# Substitutions in a nanobody against a Roadblock/LAMTOR2 domain protein

The target was a Roadblock/LAMTOR2 domain-containing protein from an Acidobacteriota bacterium.

Target sequence: MFESRERLADDIRHLLAAVRHEADGRYACLMEPGRILFESPEPEAREEWALRRLLEERSAALFSLPGSMAGEGPAEDLFEGWEQDDFLLAFVNGRVALAVACPDAEAVRDAVMRPLRALADRLFRYNETWRLDEKGRGFFLGSARLDVVVVGRAG

Starting nanobody, numbered sequentially along the chain: QVQLVESGGGLVQPGGSLRLSCAASGFTISDYDMYWVRQAPGKGPEWLSHMDPDGDDTKYTDSVKGRFTISRDNAKNTLYLQMNSLKPDDTAVYYCVAINYDPPFEKYWGQGTQVTVSS

This is the structural model for those sequences.
């Protein structure tokens, strides 16, 4: 049995909100380079708009991270100037990034893993259209690869 | 058959209190991550409060922290949200949500109960 793209999107929105809640996060989004796919909350506060803009502007550099060591080089500089939040980053098969701005990303890393793995699976299925037949009868081949990086603000 | 039924909503004046109940059947609520989520007209869902399966950890979003309290009664298989110091901004449909994050991922929502806070 396959699932509609609308149902998968609904699950993604709810799981993104759940991950943000678990992280005590101010703002979270799922993105491709230069494009936000989903966000939580929809920005209203000034800080939420500023985080959205920061993440869009840094998206190209953000997507260079999956091959680098956490806490070294470009990752530590990626959000220079933003001192209000840590960032928890997660990459699904290197194609889509989750970013969560939160008070203490290291402290919540383990606590978010259950909703985060579910989110990665739903997102993988949502974005993987290359294996669906032409009638939309889909099946998913394999599982999402999840790479998680914590970027702390200045120590 | 899994079912979540919220109750306790209604019209209340600012500063008032309400207690929402969510009666679960078809599963044991202490085996699930339980949430209260609200949706105001024209807005996306806001995840307010969480209780883990053990009941040892509770979390609240900043907008309700100190005013709302999540609790449960395992003997009645019922989740509660005590809402105090209600404000007009709390006007929304309130849902309880049960999630099993283990594959194949299960998410159950109640039908919602309307809370309206106005003078």
């Amino acid at each position: 049995m396959f699932e509609s793209r609308e149902r998968l999107a609904d699950d993604i929105r709810h799981l993104l909100a759940a991950v943000r809640h678990e992280a005590d996060g101010r703002y979270a989004c799922l993105m491709e380079p230069g494009r936000i796919l989903f966000e939580s909350p929809e920005p209203e506060a000034r800080e939420e708009w500023a985080l959205r803009r920061l993440l869009e502007e840094r998206s190209a550099a953000l997507f260079s991270l999956p091959g680098s060591m956490a806490g070294e080089g470009p990752a530590e500089d990626l959000f220079e100037g933003w001192e209000q939040d840590d960032f928890l980053l997660a990459f699904v098969n290197g194609r889509v990034a989750l970013a969560v701005a939160c008070p203490d990303a290291e402290a919540v890393r383990d606590a978010v893993m259950r909703p985060l793995r579910a989110l990665a699976d739903r997102l993988f299925r949502y974005n993987e259209t290359w294996r669906l037949d032409e009638k939309g009868r889909g099946f998913f081949l394999g599982s999402a690869r999840l790479d998680v990086v914590v970027v702390g603000r200045a120590g | 058959q899994v079912q979540l039924v919220e109750s306790g909503g209604g019209l209340v004046q600012p500063g008032g209190s309400l207690r929402l109940s969510c009666a679960a059947s078809g599963f044991t609520i202490s085996d699930y991550d339980m949430y209260w989520v609200r949706q105001a007209p024209g807005k996306g869902p806001e995840w307010l409060s969480h209780m883990d399966p053990d009941g040892d950890d509770t979390k609240y979003t900043d907008s309700v922290k100190g005013r709302f309290t999540i609790s449960r009664d395992n003997a009645k298989n019922t989740l509660y949200l005590q809402m105090n110091s209600l404000k007009p901004d709390d006007t929304a449909v309130y849902y309880c949500v049960a999630i099993n994050y283990d594959p194949p991922f299960e998410k159950y929502w109640g039908q919602g109960t309307q809370v309206t806070v106005s003078s």

All structures and binding outcomes here come from computation, not from experiment.

## Step 1: D33L and F105M

The predicted effect of D33L in CDR1 together with F105M in CDR3 was strongly unfavorable. The binder's D33 had formed a salt bridge with target R114, while F105 had rested against target D11, L15, A118 and R122. The variant could not be placed reliably on the target. Leucine cannot make a salt bridge, but either substitution could have been responsible, and neither was kept.

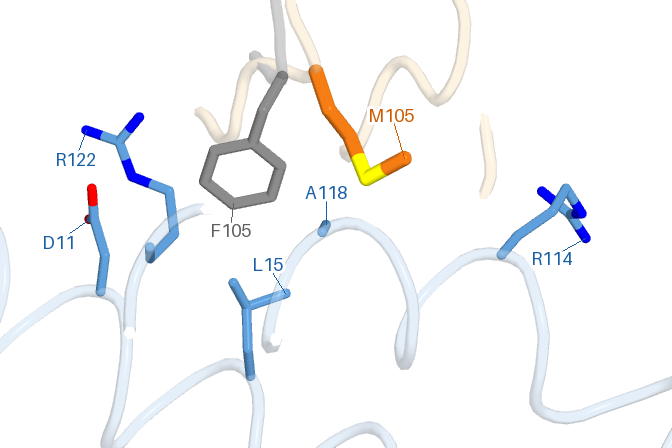
F105M is overlaid on the earlier pose near target D11, L15, A118 and R122, with the old side chain gray, the new one orange and target residues blue. Each close-up shows one of several predicted models, with close polar atoms joined by dashes; the description keeps to bonds found in a majority of the models.

## Step 2: K107I

K107I, in CDR3, was a probable wash for predicted binding. Lysine had made salt bridges with target D10 and D11, and had both hydrogen-bonded to and leaned on H14. Isoleucine instead packed against D11 and L15.

Its neighbors adjusted too. Binder Y101 traded target L15 for A118, while F105 left D11 and L15, met D121 and gained a backbone hydrogen bond with R122. The new contacts may have offset the lost polar ones. The working design retained K107.

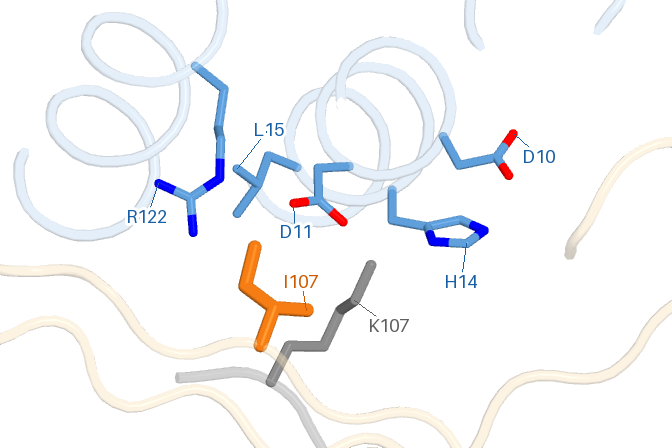
K107I is shown with target D10, D11, H14, L15 and R122.

## Step 3: D33V

D33V made the binder much less sticky toward the target in the prediction. Valine removed the negative charge that had paired with target R114, and no dependable binding pose emerged. Because this substitution stood alone, it suggested that the salt bridge was an important anchor. D33 stayed.

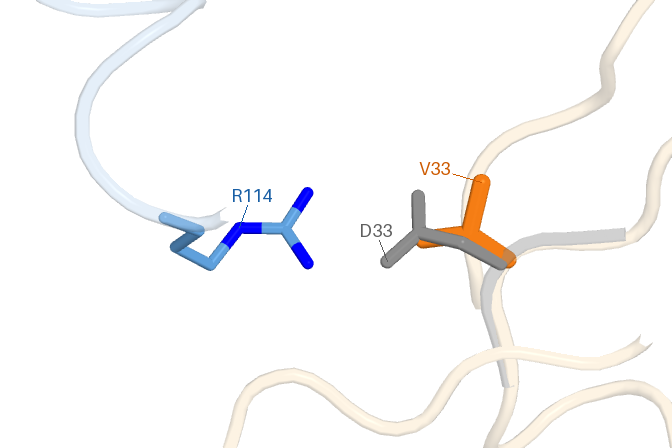
D33V is overlaid on the earlier pose beside target R114.

## Step 4: D33Y and Y101L

The computed verdict on D33Y with Y101L was strongly destabilizing for binding. In CDR3, Y101 had lain against target L15, R114 and P115, so both substitutions altered partners of R114, removing a charge and an aromatic ring. The variant's placement was uncertain, and their effects could not be separated. Both were dropped.

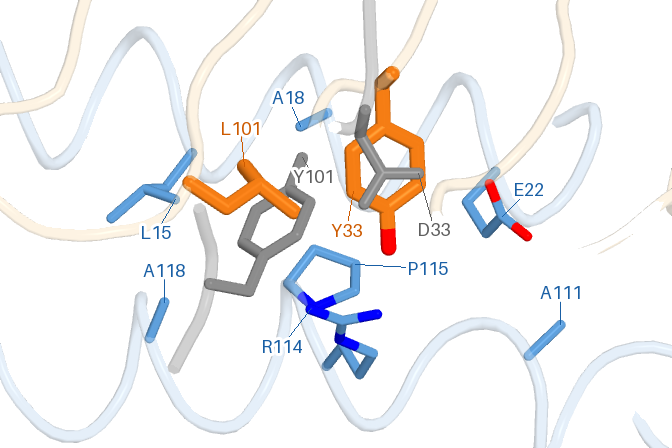
Y101L and D33Y are shown with target residues including L15, E22, R114 and P115.

## Step 5: Y32F and D54G

Y32F in CDR1 and D54G in CDR2 together had a favorable effect on predicted binding. Neither position touched the target consistently before or after, so direct contacts did not explain the gain. Removing a hydroxyl beside binder D33, or putting flexible glycine in place of a charged residue, might have helped the loops settle. Neither substitution could be credited alone, and both entered the working design.

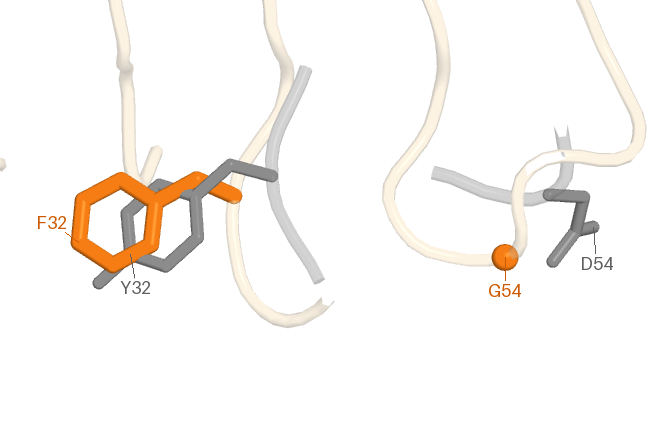
Y32F and D54G are shown with no target residue close enough to be drawn.

## Step 6: K59Y and K107R

K59Y in CDR2, paired with K107R, probably caused a large impairment in modelled binding. In the working design, K59 had lain along target H21 and E22, hydrogen-bonded to the E22 backbone and formed a salt bridge with D24. Tyrosine gave up that charge. Arginine at 107 remained positive, but offered a broader tip to target D10, D11 and H14. No credible pose showed which change mattered, and both lysines stayed.

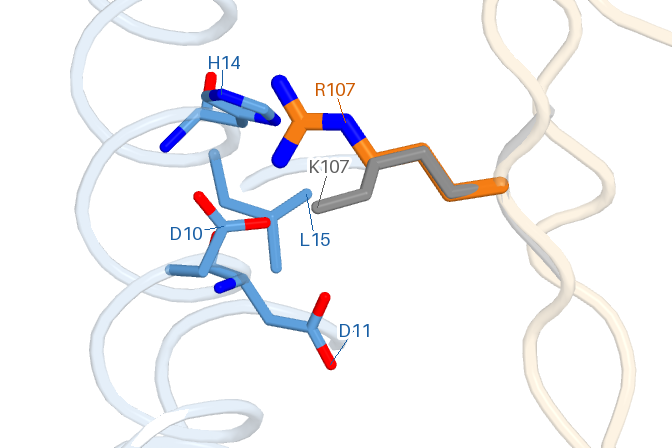
K107R is overlaid on the earlier pose near target D10, D11, H14 and L15.

## Step 7: D33N

D33N left the binder far less sticky in the model. Asparagine is close to aspartate in size and can still hydrogen-bond, yet the variant found no convincing position on the target. This pointed to the negative charge itself as what target R114 required. The substitution was discarded.

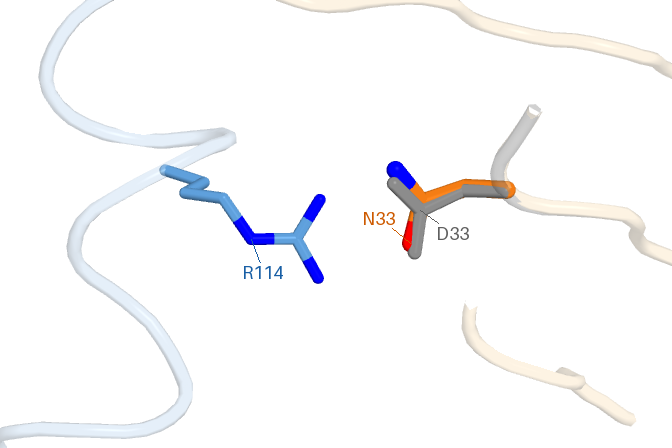
D33N is overlaid on the earlier pose next to target R114.

## Step 8: D33G and Y35N

For the CDR1 pair D33G and Y35N, the prediction was a severe destabilization of binding. Glycine removed the side chain that had paired with target R114, and asparagine replaced a ring that had only grazed target A18, H21 and E22. The complex could not be modelled with confidence. Losing D33 could have sufficed, so little was learned about Y35N. Neither was carried forward.

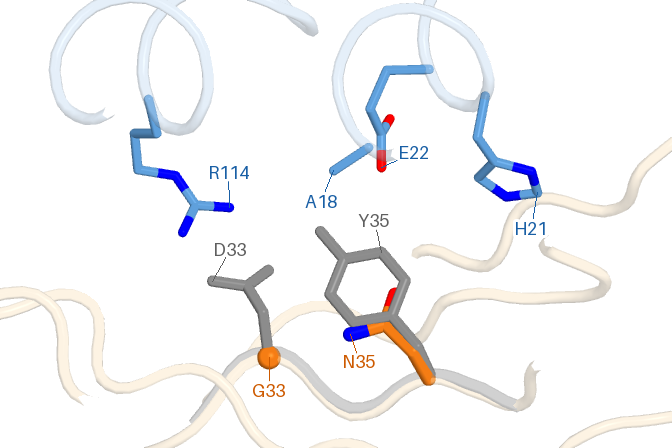
Y35N and D33G are overlaid on the earlier pose near target A18, H21, E22 and R114.

## Step 9: F105L

The computed effect of F105L on binding was favorable. Phenylalanine had touched target D11, L15, A118 and R122, whereas leucine kept only D11 and R122. Elsewhere, binder Y35 came to rest on target A18, and K107 added packing against D11.

A smaller hydrophobic side chain may have let the surrounding interface seat more closely, showing how a residue can help while touching less of the target. F105L joined the working design.

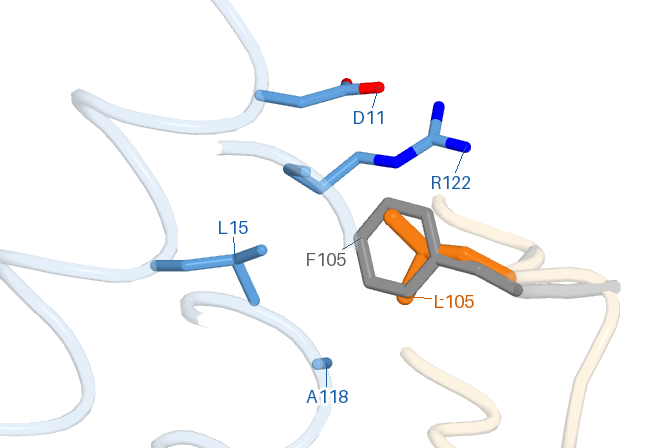
F105L is shown among target D11, L15, A118 and R122.

## Step 10: L105Y and K107R

L105Y with K107R was a probable major impairment, according to the computation. Tyrosine put a large ring, now with a hydroxyl, where leucine had met target D11 and R122. Arginine replaced a lysine that had packed against target D11 and H14, with a salt bridge to the former and a hydrogen bond to the latter. Crowding in CDR3 was plausible, but the pose was unresolved and neither substitution was isolated. Both were set aside.

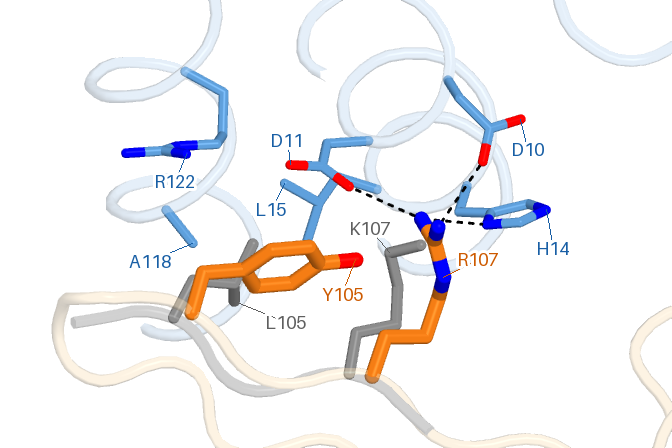
K107R and L105Y are shown with target D10, D11, H14, L15, A118 and R122.

## Step 11: L105Q

L105Q sharply reduced the binder's predicted stickiness, and no trustworthy pose remained. Although leucine's partners, target D11 and R122, were charged, a polar amide did not suit the position. Leucine may have been covering the carbon portions of those side chains, close to the nonpolar target residues L15 and A118. L105 was retained.

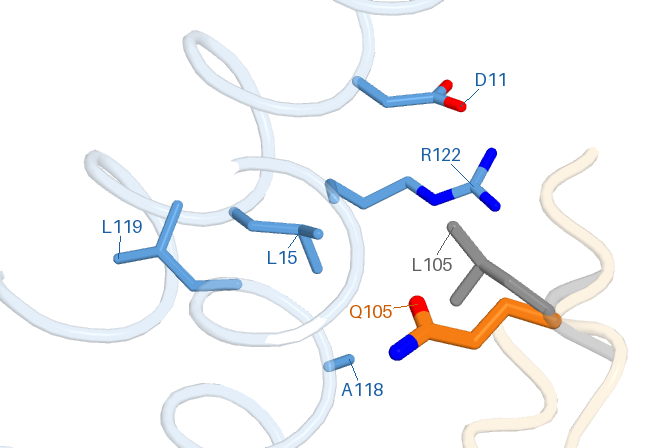
L105Q is overlaid on the earlier pose near target D11, L15, A118, L119 and R122.

## Step 12: K59R

The modelled verdict on K59R was strongly destabilizing for binding. Arginine preserved the packing on target E22 and the hydrogen bond to its backbone, but lost the contact with H21 and the salt bridge with D24. A new hydrogen bond from binder Y35 to target E22 did not compensate. Positive charge alone was apparently insufficient, and lysine's slimmer shape may have fitted better. K59 stayed.

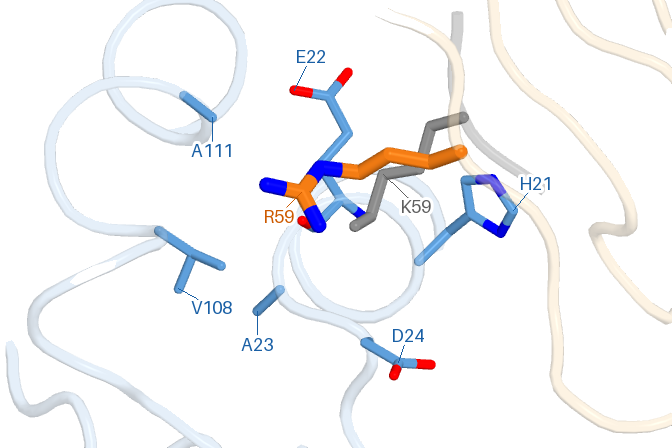
K59R is shown with target residues including H21, E22, A23 and D24.

## Step 13: L105E

L105E had a very unfavorable predicted effect on binding. Glutamate could in principle have paired with target R122, but it also brought a negative charge near target D11 and gave up leucine's hydrophobic surface. The variant had no well-defined pose. Like L105Q, it suggested a preference for nonpolar packing here, and it was not kept.

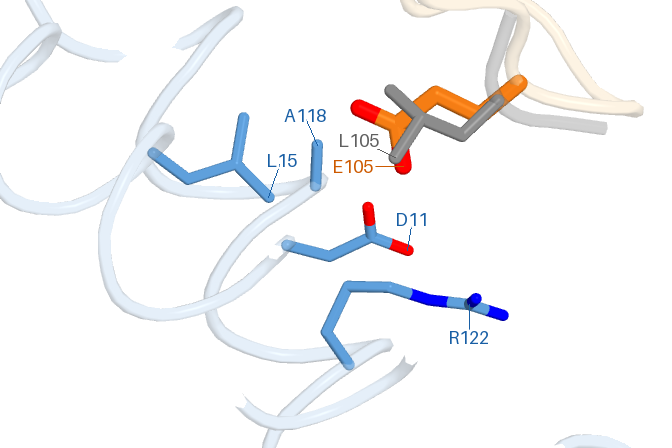
L105E is overlaid on the earlier pose near target D11, L15, A118 and R122.

## Step 14: Y101R

Y101R was a probable large setback for computed binding. The tyrosine had spread across target L15, R114, P115 and A118, a mostly nonpolar patch. Arginine would have put a positive charge on that patch and beside R114, which may explain why no reliable pose was found. Y101 remained in the working design.

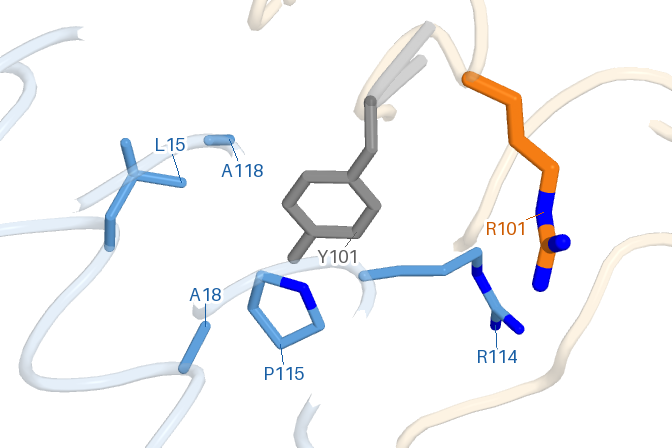
Y101R is overlaid on the earlier pose near target L15, A18, R114, P115 and A118.

## Step 15: K59R and Y101M

K59R together with Y101M rendered the binder much less sticky in the prediction, and its placement was unclear. Methionine was hydrophobic but lacked the flat ring that had covered the patch around target P115. Since K59R had already fared badly alone, the result could not establish whether methionine was tolerated. Neither substitution was adopted.

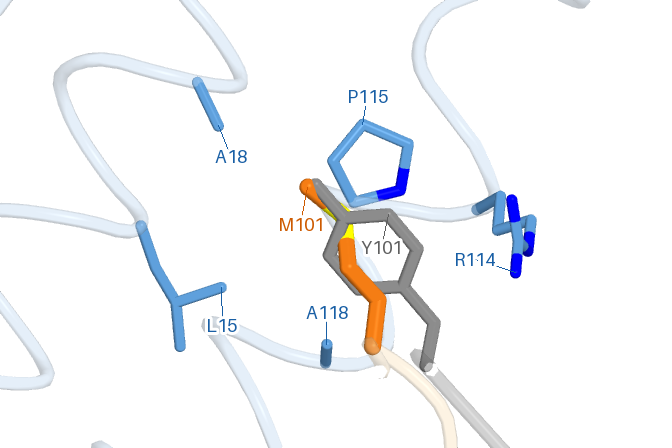
Y101M is shown with target L15, A18, R114, P115 and A118.

## Step 16: P53M and K59D

The CDR2 pair P53M and K59D was predicted to destabilize binding severely. P53 had only brushed target R114, though proline may have helped shape the loop. K59D reversed the charge facing target E22 and D24, exchanging a salt bridge for likely repulsion. No firm pose emerged, and the two effects could not be disentangled. The working design stayed unchanged.

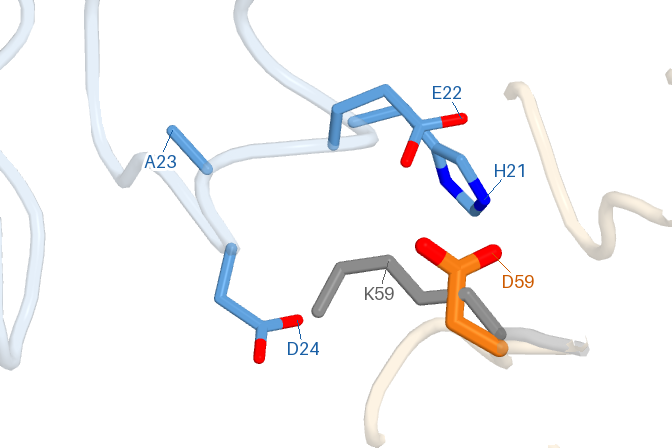
K59D is overlaid on the earlier pose beside target H21, E22, A23 and D24.

## The resulting design

The best design came from step 9 and carried Y32F, D54G and F105L. Its predicted binding was far better than that of the starting nanobody, and its modelled interface was moderately confident.

Final sequence: QVQLVESGGGLVQPGGSLRLSCAASGFTISDFDMYWVRQAPGKGPEWLSHMDPGGDDTKYTDSVKGRFTISRDNAKNTLYLQMNSLKPDDTAVYYCVAINYDPPLEKYWGQGTQVTVSS

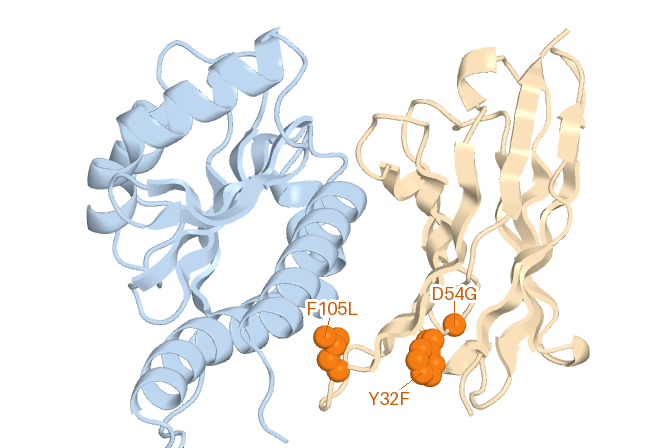
The whole final complex is shown with the target pale blue, the binder pale orange and the side chains that differ from the start as orange spheres.

## What this target wants from a binder

The predictions favored a binder that covered a largely helical surface with nonpolar packing and well-placed charges. They preferred aspartate at binder position 33, opposite target R114, and lysine at 59, reaching target H21, E22 and D24. In CDR3, they favored tyrosine at 101 over target L15, R114, P115 and A118, and compact, hydrophobic leucine at 105 against D11 and R122. Position 107 accepted either lysine's polar contacts or isoleucine's packing. Away from the contact surface, F32 and G54 were favored as a pair.

The binder's framework also carried part of the modelled interface, with W47 against target H14, A17, A18 and H21, and W109 against H14. In CDR2, H50 hydrogen-bonded to target E22. These residues were never varied, nor was binder D62, which sat near the like charge of target D24. Binder Y35 rested on target A18 but was never changed alone.

The predictions argued against removing the charge at 33, placing arginine at 59 or 101, or putting glutamine or glutamate at 105. Even the conservative substitutions D33N and K59R were heavily disfavored, suggesting that both charge and shape had to match.